Nanobody mutations against a TonB C-terminal domain-containing protein

The target was a TonB C-terminal domain-containing protein from a Betaproteobacteria bacterium. Its site consisted of a helical stretch and nearby loops, with a mix of charged, polar and nonpolar side chains. All structures and binding effects described here came from computation rather than experiment.

Target sequence: MAPAPKPAPPPQAVKPAPPAEPVNPLKSMARDAKEYRKDAARHLYNKYPDKVFAGKLPPMLKAVGVIDVVVGPNGQVLELIWARPPRHVPEVMRDIEAMIRQAGPFPAPVNLRRVTYTETWLWHKSGQFQLDTLTEGQN

Starting nanobody, numbered sequentially rather than by an antibody scheme: DVQLQASGGGSVQAGGSLRLSCVASQNVSSFVSMGWYRQVPGSQRERVALILLEDIFYAGSVEGRFTISRDNAKNSIYLQMNNLKPEDSAVYYCRARRRNIYWGQGTQVTVSS

CDR2 supplied most of the starting interface. Its Leu50 rested on target Pro49, Leu52 on Tyr45 and Pro49, Leu53 on Glu136, and Phe57 on Arg42 and Asn46. Target Arg42 also formed a salt bridge with binder Asp55 and a hydrogen bond with the backbone of binder Ile56. Elsewhere on the nanobody, CDR1 Val32 touched target Ala54, framework Arg47 hydrogen-bonded to target Asn46, and CDR3 Arg95 and Arg97 paired with target Asp50. Arg97 also hydrogen-bonded to the target backbone at Pro49 and Val52.

1. Isoleucine in place of Leu50, arginine in place of Leu52 and glutamine in place of Glu54, all in CDR2, gave a large predicted loss. Both leucines had covered target Pro49, while Glu54 had no steady partner. The variant could not be placed reliably on the target. Putting a charge against the rings of target Tyr45 and Pro49 was a plausible cause, though it was not tested alone.

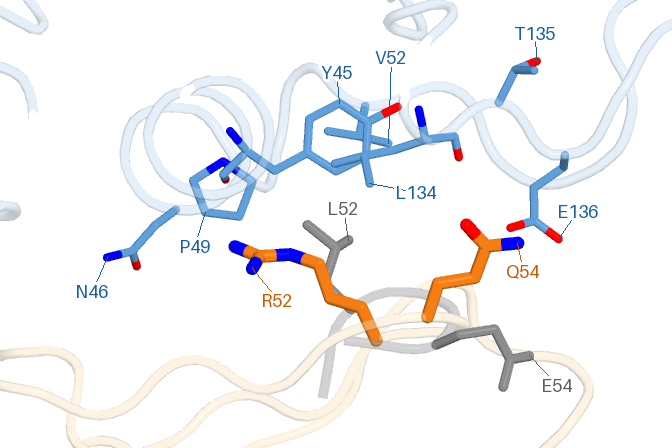
Arginine in place of Leu52 and glutamine in place of Glu54, laid onto the earlier pose, with old side chains gray, new ones orange and target residues, including Tyr45, Pro49 and Leu134, blue. Each close-up shows one of several predicted models, with close polar atoms joined by dashes; the discussion ignores those that don't recur across predictions.

2. Tryptophan in place of Leu52, valine in place of Ile56 and tryptophan in place of Arg95 were computed to be strongly unfavorable. No dependable pose emerged. An indole may have been too bulky where Leu52 had met target Tyr45 and Pro49, and another could not supply the charge that Arg95 had offered target Asp50. Ile56 had bonded through its backbone, making valine a less obvious suspect.

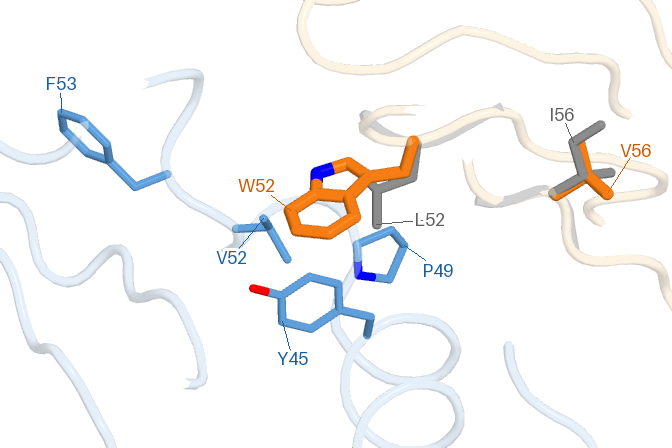
Tryptophan in place of Leu52 and valine in place of Ile56, overlaid on the earlier pose near target Tyr45, Pro49 and Val52.

3. Tryptophan in place of Phe57, on its own, produced a large predicted loss. The CDR2 phenyl ring had lain against target Arg42 and Asn46, and with the larger ring the nanobody's position became uncertain. Aromatic character alone was apparently not enough here.

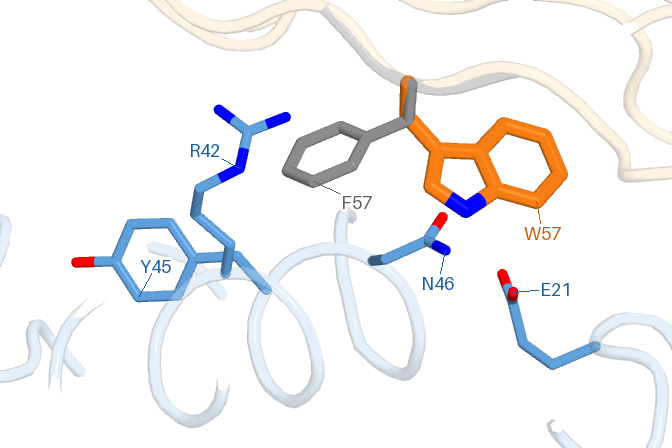
Tryptophan in place of Phe57, overlaid on the earlier pose beside target Arg42, Tyr45 and Asn46.

4. Leucine in place of Phe57 was also computed to be strongly unfavorable. Leucine kept the position hydrophobic but had no flat face to offer target Arg42 and Asn46, and the complex was again poorly defined. Together with the tryptophan result, this suggested that both the size and the shape of phenylalanine mattered.

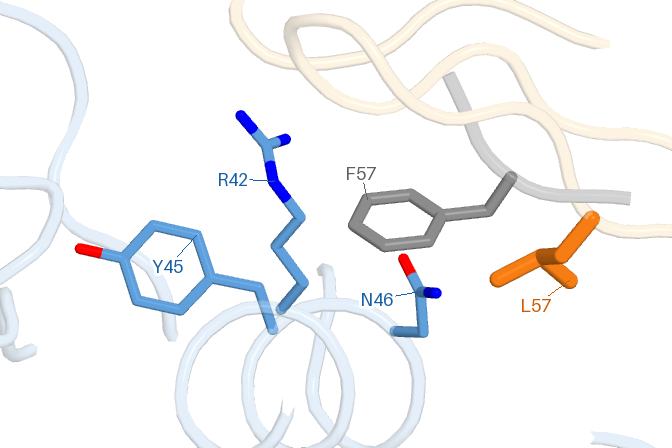
Leucine in place of Phe57, with target Arg42, Tyr45 and Asn46.

5. Phenylalanine in place of Asp55 brought a large predicted gain. This CDR2 position gave up its salt bridge with target Arg42 but still lay against that residue, and now reached target Tyr45 and Leu134 too. The pose shifted, and binder Arg97 lost its hydrogen bond to target Val52. Burying nonpolar surface probably outweighed those polar contacts, since exposed salt bridges compete with water and often contribute little. This variant became the working design.

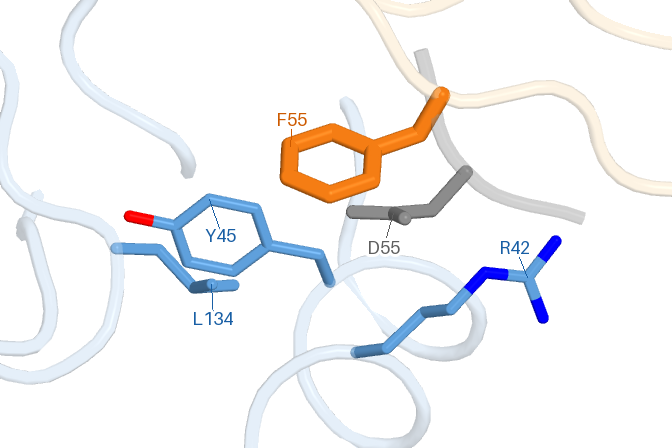
Phenylalanine in place of Asp55, with target Arg42, Tyr45 and Leu134.

6. Against the new working design, phenylalanine in place of Leu50, tryptophan in place of Phe55 and arginine in place of Phe57 gave a large predicted loss. The replaced residues had covered target Arg42, Tyr45, Asn46, Pro49 and Leu134, and no trustworthy arrangement remained. Crowding by the larger rings or repulsion between the new arginine and target Arg42 could each have contributed.

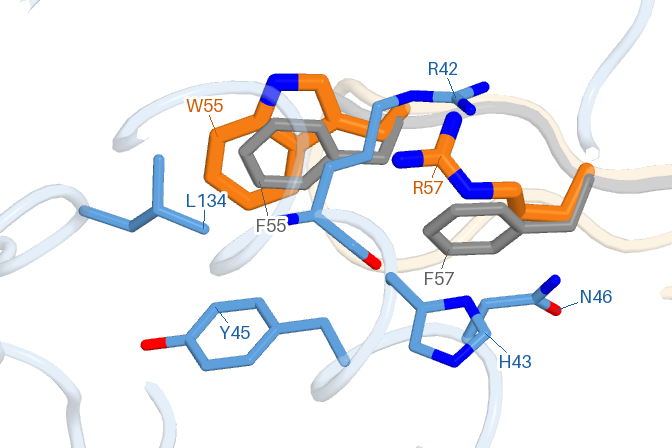
Tryptophan in place of Phe55 and arginine in place of Phe57, laid onto the earlier pose near target Arg42, Tyr45 and Leu134.

7. Tryptophan in place of Leu52, tyrosine in place of Phe57 and tryptophan in place of Arg97 were computed to be highly unfavorable. The mutations added bulk where the binder had met target Pro49, put a hydroxyl on the ring beside target Arg42, Tyr45 and Asn46, and removed a charge next to target Asp50. The pose was unreliable, and the separate effects could not be untangled.

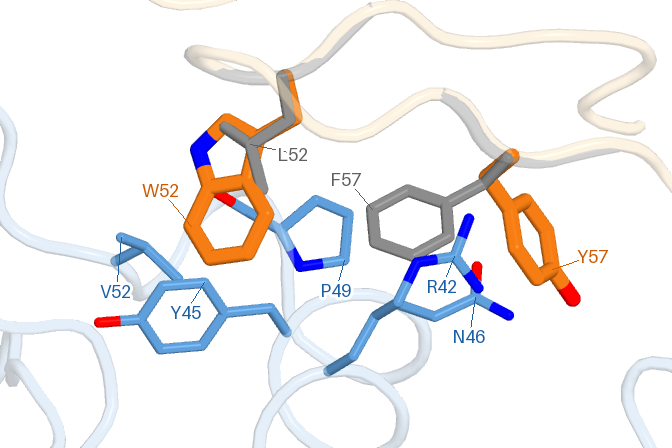
Tryptophan in place of Leu52 and tyrosine in place of Phe57, overlaid on the earlier pose with target Arg42, Tyr45 and Pro49.

8. Valine in place of Ile56, lysine in place of Arg95 and tyrosine in place of Arg97 led to a large predicted loss. The nanobody adopted a different pose, in which Val56 grazed target Val23, whereas Ile56 had grazed Arg42. Lys95 kept the salt bridge to target Asp50. Tyr97 lacked arginine's charge, but lay against target Pro49 and Asp50 and hydrogen-bonded to Gln128 and the backbone of Asp50 and Val52. These reasonable-looking contacts did not explain the size of the loss.

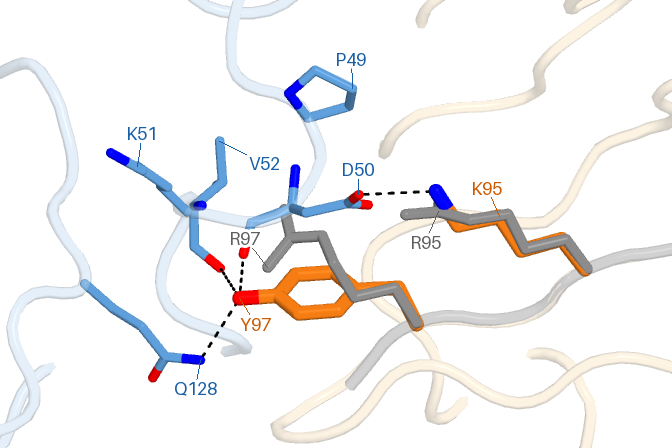
Tyrosine in place of Arg97 and lysine in place of Arg95 near target Pro49, Asp50 and Gln128, with the old binder laid onto the new pose.

9. Asparagine in place of Arg95 was computed to be unfavorable. The CDR3 arginine had formed a salt bridge with target Asp50, whereas the short, neutral amide found no lasting partner and the pose moved. Reach and positive charge therefore seemed useful at this position.

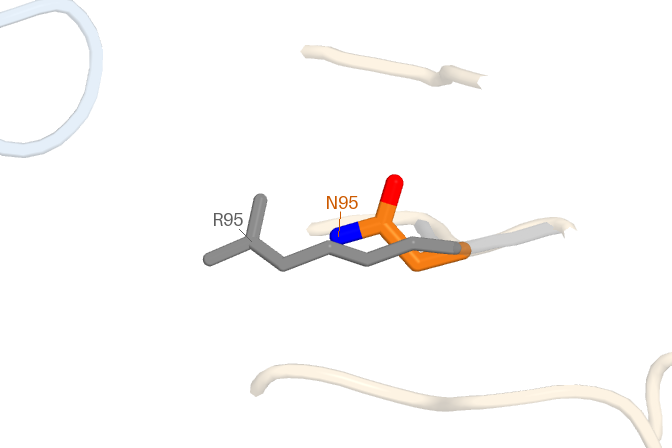
Asparagine in place of Arg95, with the old binder laid onto the new pose and no target residue close enough to draw.

10. Glutamate in place of both Leu53 and Phe55, with alanine in place of Phe57, caused a large predicted loss. Leu53 had touched target Ala54 and Glu136, and both rings had covered target Arg42 and Tyr45. No convincing complex was obtained, probably because CDR2 had shed so much nonpolar surface. Glu53 may also have repelled target Glu136.

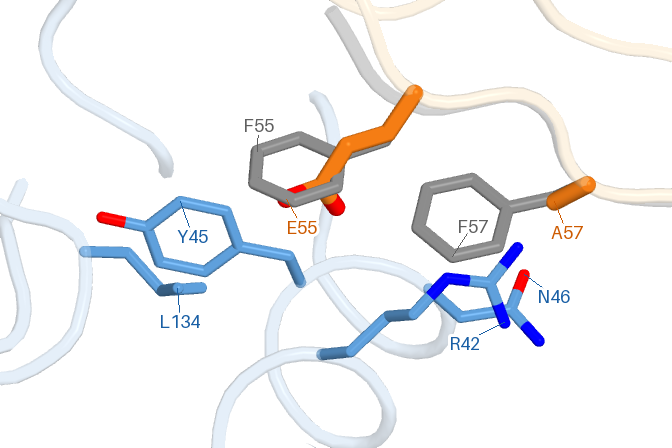
Glutamate in place of Phe55 and alanine in place of Phe57, laid onto the earlier pose beside target Arg42, Tyr45 and Leu134.

11. Phenylalanine in place of Leu52, tryptophan in place of Phe55 and leucine in place of Phe57 were computed to be strongly unfavorable. Each original residue had touched target Tyr45, and although the replacements were hydrophobic, the binding geometry became uncertain. Leucine at 57 had already been costly alone, so this said little about the other mutations.

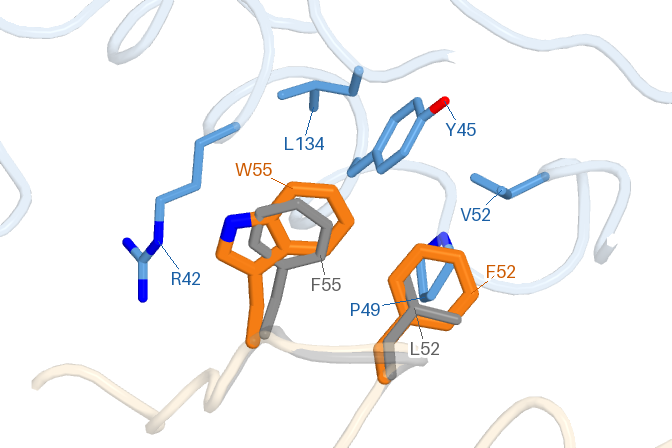
Tryptophan in place of Phe55 and phenylalanine in place of Leu52, overlaid on the earlier pose near target Tyr45, Pro49 and Leu134.

12. Lysine in place of each of Leu53, Phe57 and Arg97 resulted in a large predicted loss. The nanobody had no well-defined position. Lys97 preserved the charge that had faced target Asp50, and Lys53 might in principle have paired with target Glu136. Lys57 seemed the likeliest problem, as it exchanged a sensitive ring for a positive charge beside target Arg42.

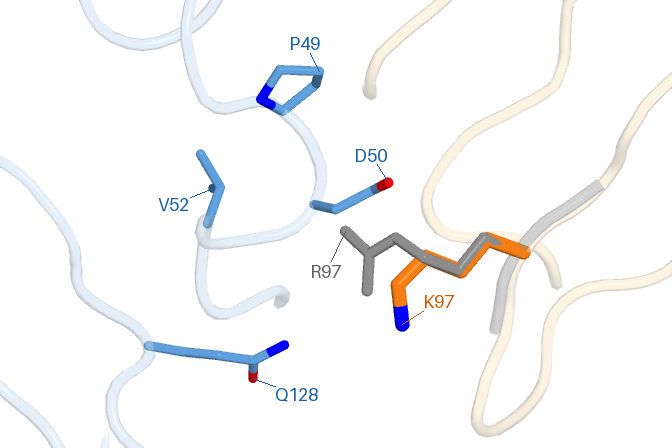
Lysine in place of Arg97, laid onto the earlier pose with target Pro49, Asp50, Val52 and Gln128.

13. Histidine in place of Arg97, alone, was computed to be highly unfavorable. In a shifted pose, histidine still touched target Asp50, but the salt bridge and the hydrogen bond to the target Pro49 backbone were gone. A shorter, mostly neutral ring was presumably a poor match for this acidic spot.

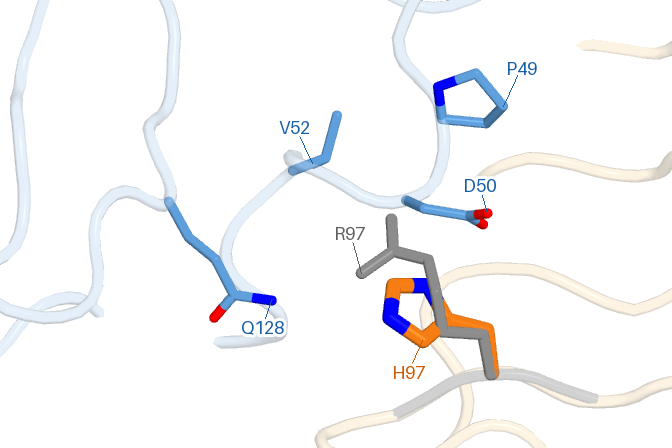
Histidine in place of Arg97 near target Pro49, Asp50 and Val52, with the old binder laid onto the new pose.

14. Isoleucine in place of Val32, valine in place of Leu52 and tyrosine in place of Phe57 added up to a large predicted loss. These conservative mutations enlarged the CDR1 residue beside target Ala54, shortened the side chain over target Tyr45 and Pro49, and added a hydroxyl to the ring by target Asn46. Even so, no reliable pose was found, suggesting a tight fit at one or more of these positions.

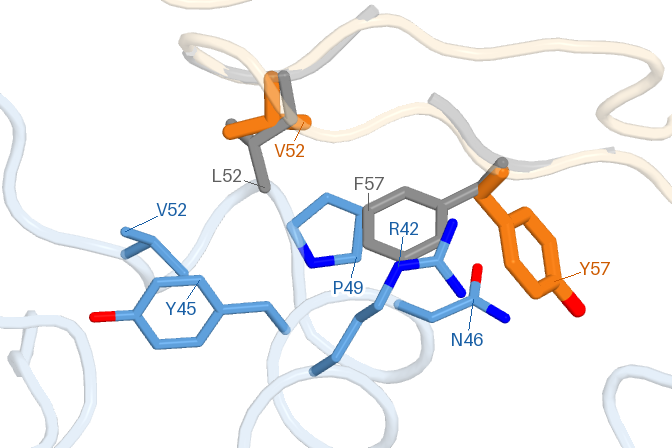
Tyrosine in place of Phe57 and valine in place of Leu52, overlaid on the earlier pose beside target Arg42, Tyr45 and Pro49.

15. Serine in place of Arg97 gave a predicted loss. Serine only brushed target Asp50, without arginine's salt bridge or backbone hydrogen bond, and as the pose moved, binder Phe55 lost contact with target Arg42. Losing the charge probably hurt, but the contacts did not explain why serine cost less than histidine.

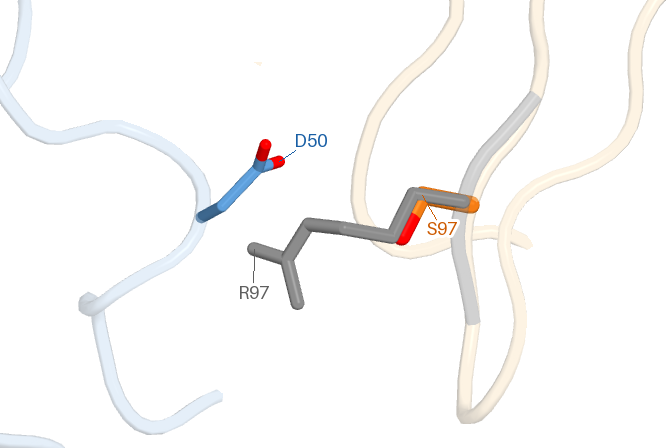
Serine in place of Arg97 near target Asp50, with the old binder laid onto the new pose.

16. Tryptophan in place of Leu50 was computed to be strongly unfavorable. Leucine had sat directly against target Pro49, and the variant could not be positioned with any certainty. A rigid proline in a helix has little freedom to move aside, so the indole probably lacked room.

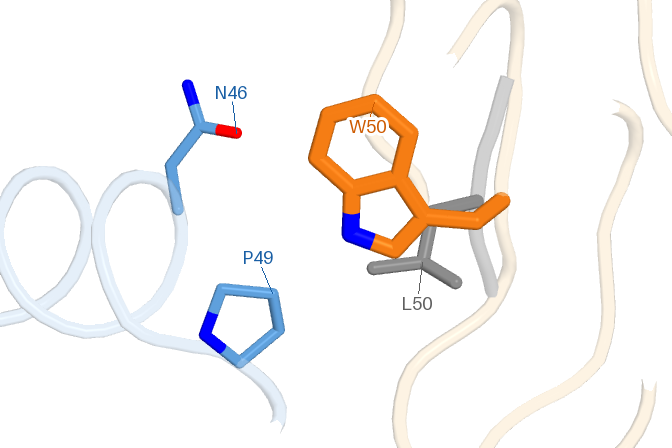
Tryptophan in place of Leu50, laid onto the earlier pose beside target Asn46 and Pro49.

17. Arginine in place of both Ser30 and Glu54, with lysine in place of Arg97, yielded a predicted gain. The pose shifted, and Arg54 in CDR2 hydrogen-bonded to the backbone of target Leu134, where glutamate had made no steady contact. Position 30 in CDR1 had no regular partner before or after. Lys97 stayed against target Asp50 but lost the salt bridge and the bond to target Pro49. The new hydrogen bond, or added positive charge near target Glu136, may have compensated, though no mutation was isolated. All three were carried into the working design.

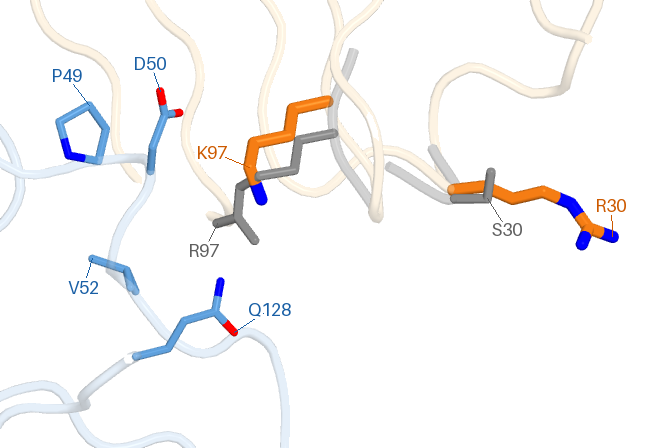
Lysine in place of Arg97 and arginine in place of Ser30, with target Pro49, Asp50, Val52 and Gln128.

The best design overall came from trial 17 and carried Arg30, Arg54, Phe55 and Lys97. It showed a large predicted gain over the start and had a confidently modelled interface, in which framework Glu63 also touched target Val23.

Final sequence: DVQLQASGGGSVQAGGSLRLSCVASQNVSRFVSMGWYRQVPGSQRERVALILLRFIFYAGSVEGRFTISRDNAKNSIYLQMNNLKPEDSAVYYCRAKRRNIYWGQGTQVTVSS

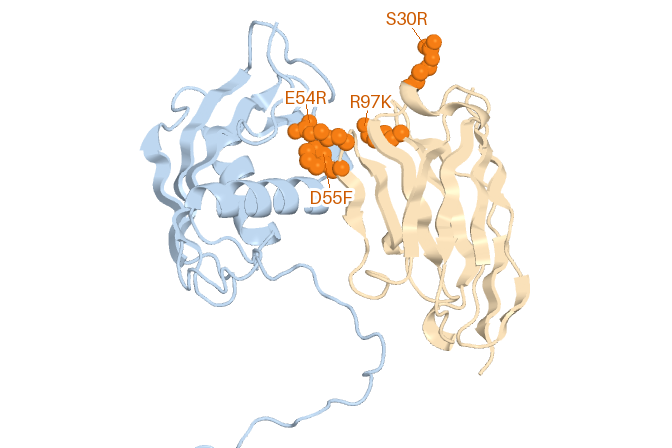
The whole final complex, with the target pale blue, the binder pale orange and side chains that differ from the start as orange spheres.

The predictions favored a closely fitted hydrophobic CDR2 over target Tyr45 and Pro49. That meant leucines at binder positions 50 and 52, phenylalanine at 57 against target Arg42, Tyr45 and Asn46, and phenylalanine rather than aspartate at 55, spanning target Tyr45 and Leu134. Around this core they favored long, positive side chains at 95 and 97 facing target Asp50, and possibly arginine at 54, which was only tested in combination. Binder Val32 and Leu53 on target Ala54, Arg47 on target Asn46 and the Ile56 backbone on target Arg42 supported the edges.

The predictions argued against replacing Phe57, since every variant that did so lost a reliable pose, and against tryptophan at 50 or neutral residues at 95 and 97. Mutations of Leu52 also fared poorly, although always alongside others. Extra bulk was therefore no general recipe: the clearest predicted benefit came from placing a ring where a small, charged residue had bordered nonpolar target surface.